# Side-chain requirements of a minibinder for a Streptomyces acyl carrier protein

The starting design is an 87-residue minibinder with no well-defined placement on its target, an acyl carrier protein from Streptomyces. Every statement about binding here, like every structure, comes from computation rather than measurement.

Target sequence: MTTAQPPAHDHPTPQTRETTEAPMTVTQWENELRLLFAEVLGMPDVDADDSFFDLGGHSLLASKLTRRVQEAFGVKVPVRRIYQVPTPATLAAYLHAA

Starting design: DEEEEIDIEELLNEEYGSDAKFLLDFVRQFREKFGATVKIKRKDGNFTLYLKTKDGKLIVINAPEDKFFDPVDELFNEFYEKYEEEQ

Each design is compared with the baseline, the best sequence up to that point. Residues belong to the binder unless marked as the target's.

## 1. F26A and K33R

Together, F26A and K33R in helix 2 are expected to enhance affinity. The binder now adopts a defined position, with A26 grazing target S59 and R33 resting against target L60. Removing the phenyl ring may let the helix approach, although the effects of the substitutions cannot be separated. Both enter the baseline.

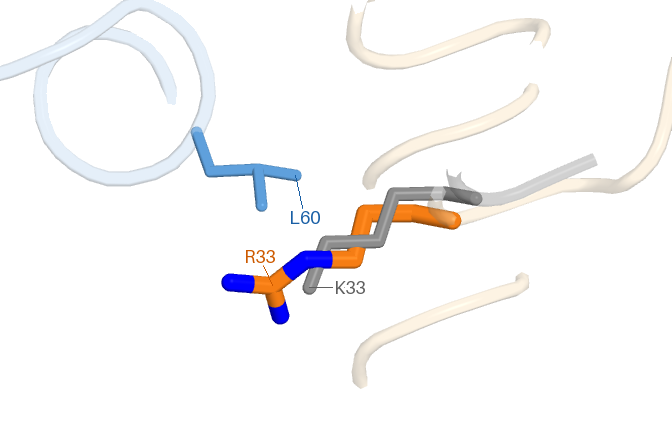
K33R beside target L60, with the old side chain in gray, the new one in orange and the target in blue. In every panel, a dashed line is a polar contact in that particular model; only those that persist from model to model count as bonds in the text.

## 2. D25E and D70Y

Combining D25E with D70Y is expected to reduce affinity sharply. In the baseline, D25 in helix 2 hydrogen-bonds to target Y83, and D70 in helix 3 forms a salt bridge with target R80. Lengthening one acid and removing the other could disrupt both interactions. The design loses its defined placement and is set aside.

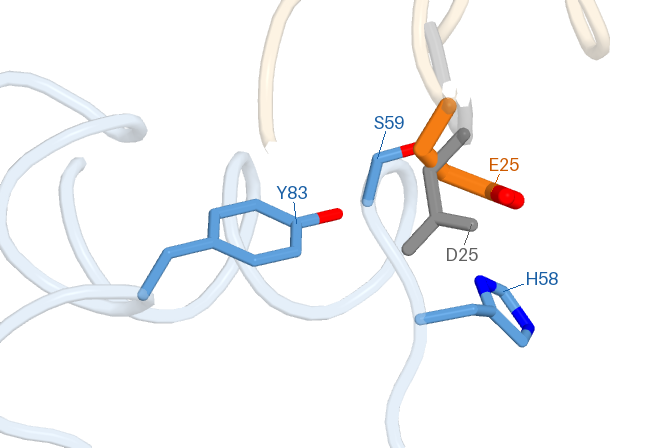
D25E with target H58, S59 and Y83.

## 3. L11E

L11E lowers predicted affinity, so the baseline stands. L11, in helix 1, has no persistent contact with the target, yet the variant cannot be placed reliably. The contacts do not explain this result.

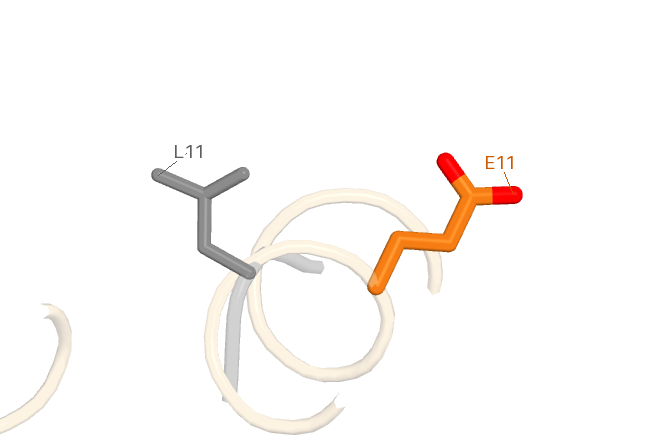
L11E, with no target residue near enough to draw.

## 4. F76N

F76N is expected to enhance affinity greatly and is carried forward. In helix 3, phenylalanine simply lies against target S59. Asparagine keeps that contact and adds hydrogen bonds to target S59, including its backbone, and to target S63. A small amide appears to suit these serines better than a nonpolar ring does. Nearby, Q29 gains contact with target H58, and R33 leaves target L60 to hydrogen-bond with the same histidine.

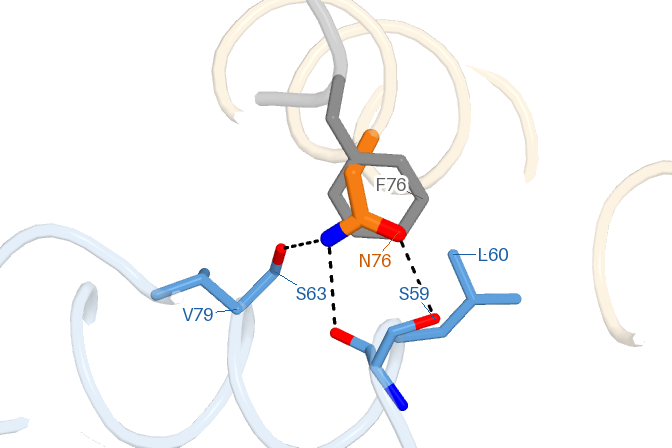
F76N among target S59, L60, S63 and V79.

## 5. F69L and N77S

A large loss of affinity is expected from F69L with N77S, both in helix 3. F69 lies against target R80 and N77 hydrogen-bonds to target S63, whereas their smaller replacements scarcely reach these partners. Either loss could matter, and neither substitution is kept.

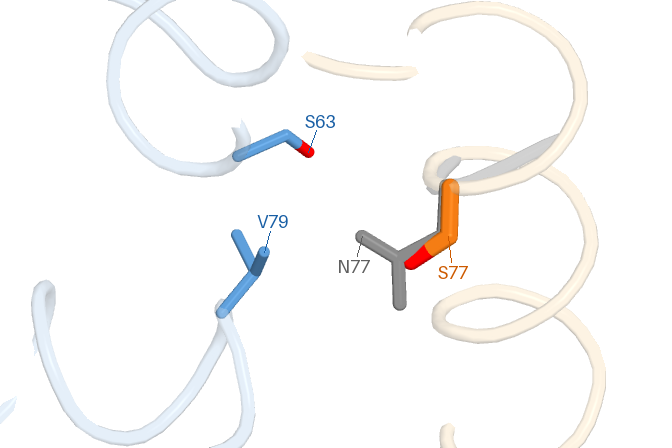
N77S near target S63 and V79.

## 6. A26N

A26N is expected to reduce affinity substantially, and alanine stays. Both residues only brush target S59, so the contacts offer little explanation. There may be too little room here for a larger side chain.

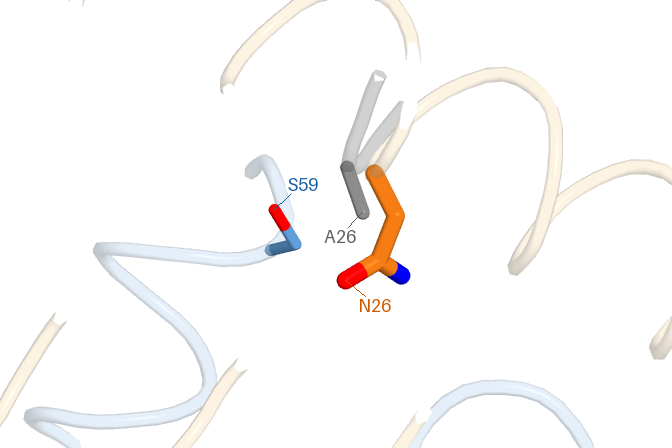
A26N beside target S59.

## 7. F22L and F69L

With F22L and F69L, predicted affinity falls steeply. F22 in helix 2 touches target V79, R80 and Y83, but leucine misses the valine, while L69 loses steady contact with target R80. K21 gains contact with target F53, and R33 loses its hydrogen bond to target H58. Thinner packing around the target's arginine is a plausible cause, and both phenylalanines remain.

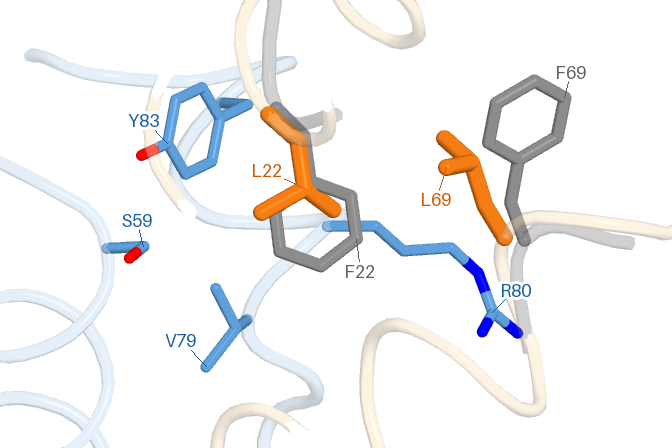
F22L and F69L with target S59, V79, R80 and Y83.

## 8. Q29N

Q29N is expected to reduce affinity and is not adopted. Glutamine extends from helix 2 across target H58 and L60. Asparagine keeps the leucine contact and hydrogen-bonds to target H58 and S59. These bonds apparently fail to make up for the longer side chain's packing, perhaps because polar groups must shed water to form them.

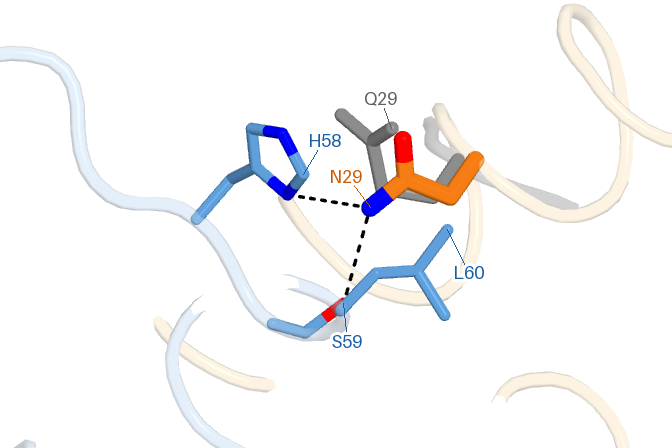
Q29N facing target H58, S59 and L60.

## 9. N77L

N77L brings a large drop in expected affinity, leaving the baseline unchanged. Leucine touches target S63 and V79 but cannot reproduce asparagine's hydrogen bond to the serine. The bond from R33 to target H58 also disappears. Nonpolar contact seems a poor exchange for a polar partner here.

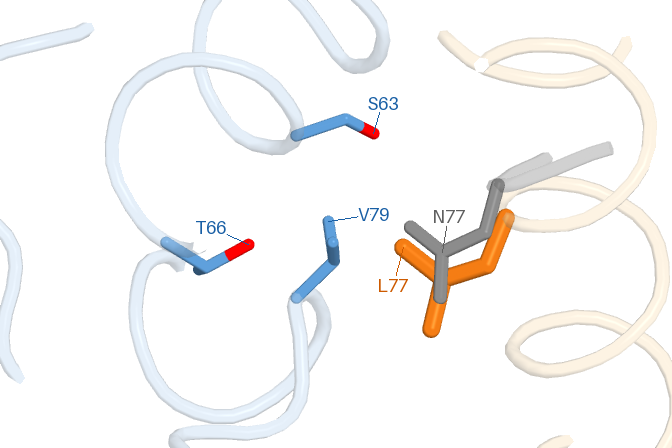
N77L with target S63, T66 and V79.

## 10. D25F

D25F is expected to reduce affinity severely and is discarded. Aspartate both touches and hydrogen-bonds to target Y83, whereas the phenylalanine variant has no dependable placement. The ring cannot form that bond and may also crowd the interface.

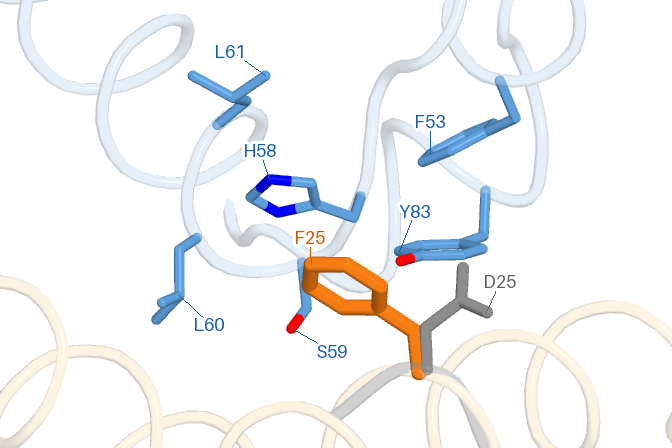
D25F laid onto the earlier design's pose, near target F53, H58, S59, L60, L61 and Y83.

## 11. N77D

Modelled affinity declines with N77D, so asparagine is retained. Both residues hydrogen-bond to target S63, and that contact therefore cannot explain the difference. A charged carboxylate may be more costly to take out of water than a neutral amide.

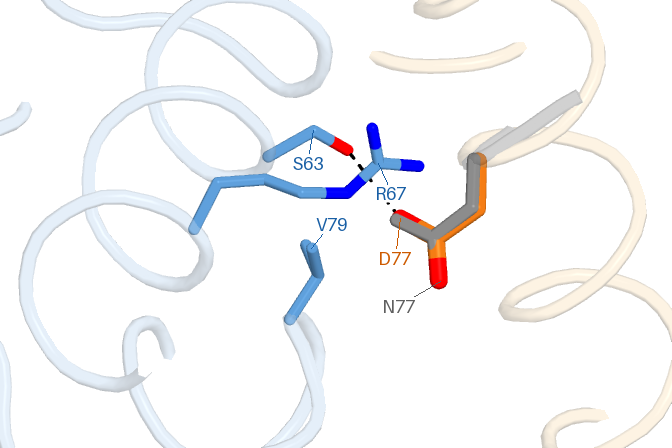
N77D near target S63, R67 and V79.

## 12. N77Q and F79Q

Pairing N77Q with F79Q is expected to reduce affinity greatly. In the baseline, N77 bonds to target S63 and F79 skims target L60, but the variant has no clear binding position. Glutamine might overreach at 77, or losing the ring at 79 might unsettle helix 3. The pair is dropped.

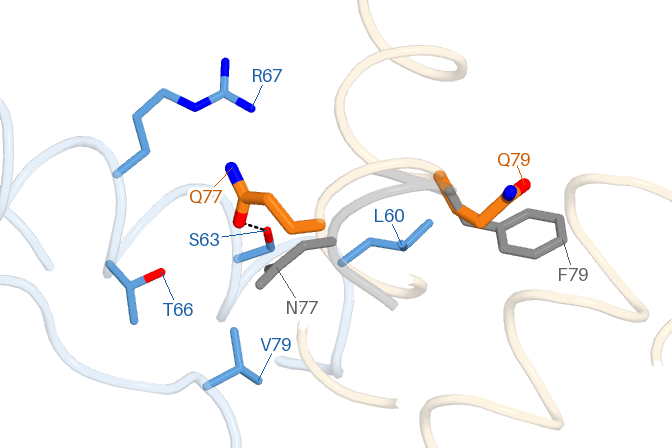
N77Q and F79Q with target L60, S63, T66, R67 and V79.

## 13. A26R

For A26R, the prediction is much weaker binding, and the baseline holds. Alanine sits at the edge of target S59, while arginine leaves the complex poorly defined. Together with A26N, this suggests that position 26 needs to stay small.

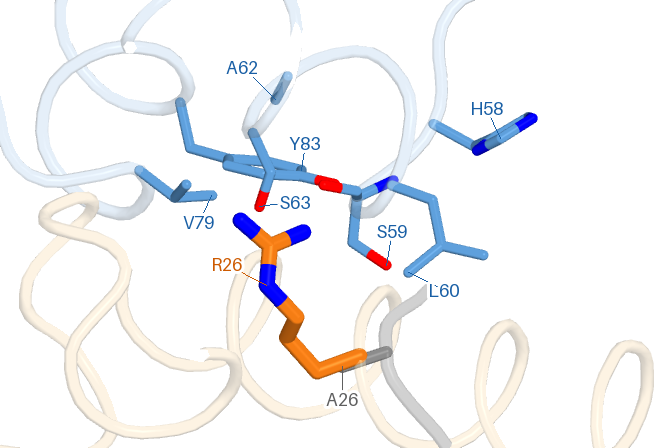
A26R laid onto the earlier design's pose, among target residues including H58, S59, L60 and Y83.

## 14. K52L

K52L is expected to enhance affinity and joins the baseline. Neither residue at this site in strand 2 makes steady contact with the target, and elsewhere K21 loses contact with target Y83. The contacts leave the gain unexplained, although an indirect effect through the binder's fold is possible.

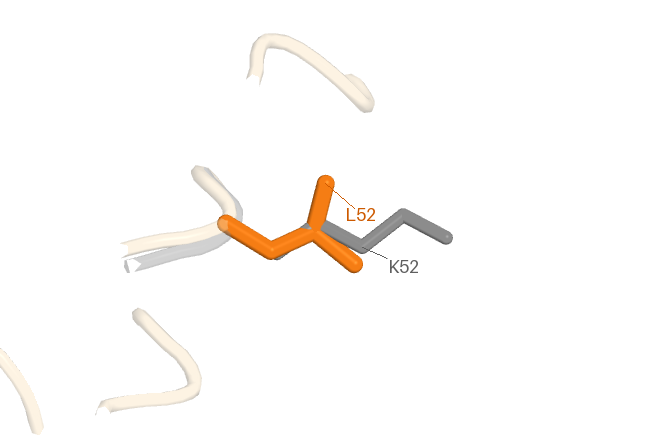
K52L, with no target residue within drawing distance.

## 15. F22L

F22L alone is expected to leave affinity essentially unchanged and is not carried forward. Leucine keeps contact with target R80 and Y83 but not target V79. K21 regains target Y83, while D25 loses its contact with target H58 and its bond to the backbone of target S59. This tolerance suggests that the loss in design 7 comes from F69L or the combination, though the baselines differ.

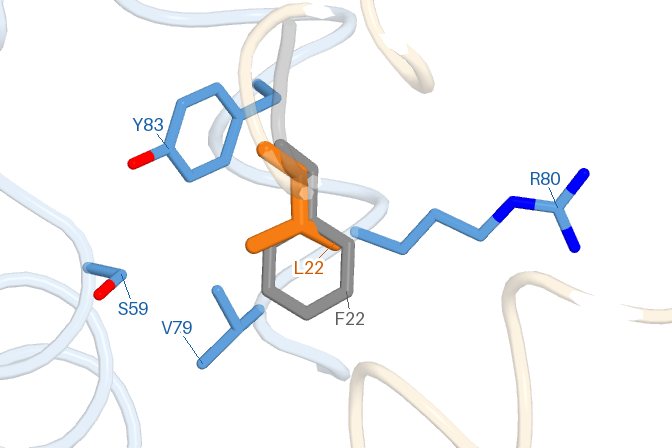
F22L with target S59, V79, R80 and Y83.

## 16. R33E and F69L

R33E together with F69L is expected to reduce affinity markedly, and neither is kept. R33 only brushes target H58 and L60 in this baseline, and glutamate settles against the leucine. L69 largely loses touch with target R80, while N76 loses its packing and backbone bond with target S59. New contacts from K21 to target F53 and Y83 apparently do not compensate. Suspicion again falls on F69L, although it is not tested alone.

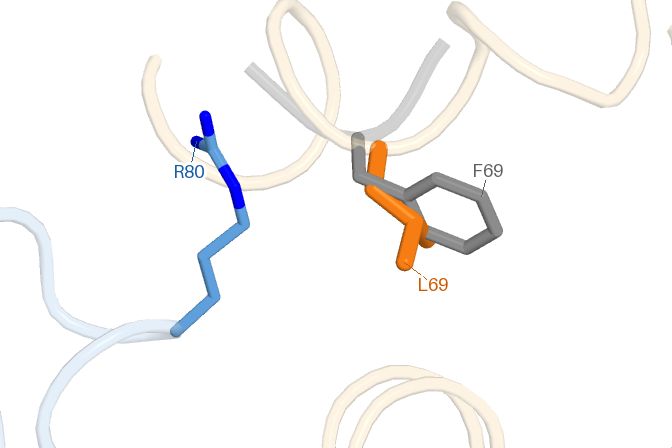
F69L beside target R80.

## 17. L11E and Y83W

Predicted affinity rises with the binder substitutions L11E and Y83W, and both pass into the baseline. Position 11 still makes no steady contact. In helix 3, the binder's Y83 also lacks a steady partner, but tryptophan spreads over target H58, L60 and L61. Its broad indole ring is the likelier source of the gain, since L11E alone is unfavorable in design 3, but no design isolates Y83W.

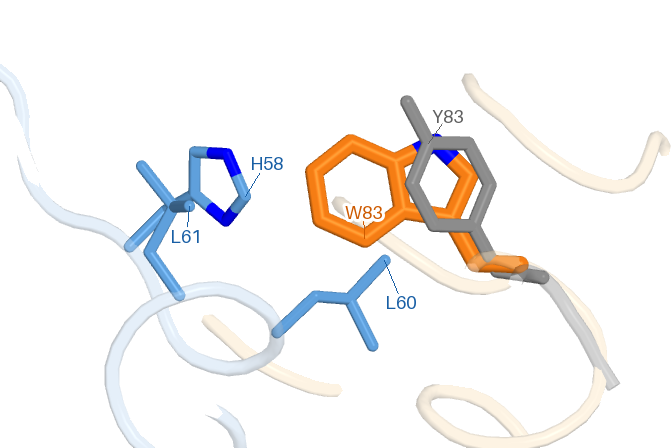
Binder substitution Y83W with target H58, L60 and L61.

## 18. K21I and D66E

K21I and D66E are expected to have little effect on affinity, so the baseline is retained. In helix 2, isoleucine rests against target Y83, which lysine only grazes. Loop position 66 has no lasting target contact with either acid. The added packing brings no evident benefit in this pairing.

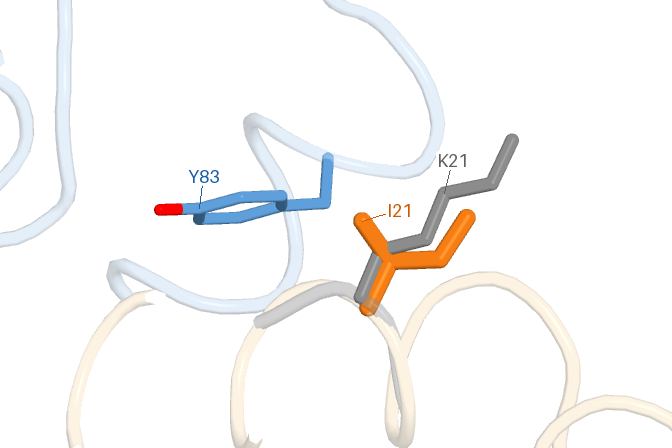
K21I beside target Y83.

## The final design and what the target favors

The best design is design 17, which carries L11E, F26A, K33R, K52L, F76N and Y83W. It has a confidently modelled interface and is expected to bind far more strongly than the starting design.

Final sequence: DEEEEIDIEEELNEEYGSDAKFLLDAVRQFRERFGATVKIKRKDGNFTLYLLTKDGKLIVINAPEDKFFDPVDELNNEFYEKWEEEQ

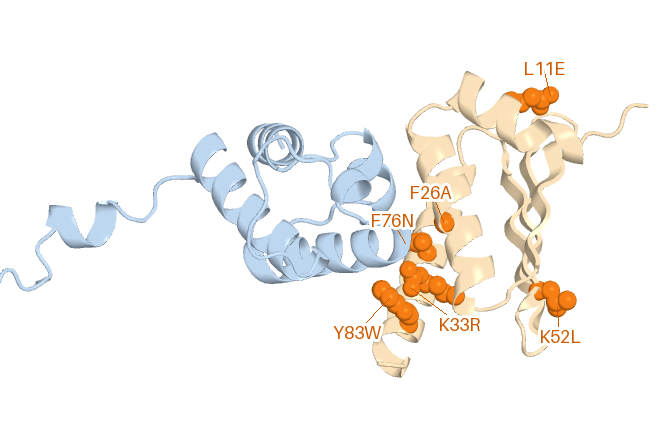
The whole final complex, with the target in pale blue, the binder in pale orange and side chains that differ from the start as orange spheres.

The predictions favor an interface carried by binder helices 2 and 3, with compact polar groups facing the target's serines. N76 bonds to target S59 and S63 and provides the clearest gain from a single substitution. N77, which bonds to target S63, is preferred to leucine or aspartate. D25 links the backbone of target S59 with target Y83, and neighboring position 26 favors alanine.

Around these polar contacts, the predictions favor longer or aromatic side chains. Q29, R33, Y80 and W83 together cover target H58, L60 and L61. F22 meets target V79, R80 and Y83, though leucine is tolerated there, and F69 lies against target R80. Acids complete the modelled interface: D19 and D70 pair with target R80, E81 pairs with target R67, and D73 bonds to the backbone of target V79 and R80, although none of these is tested individually.

The predictions disfavor enlarging positions 25 or 26, shortening Q29, replacing N77, and the tested combinations that remove the F69 ring or the D70 charge.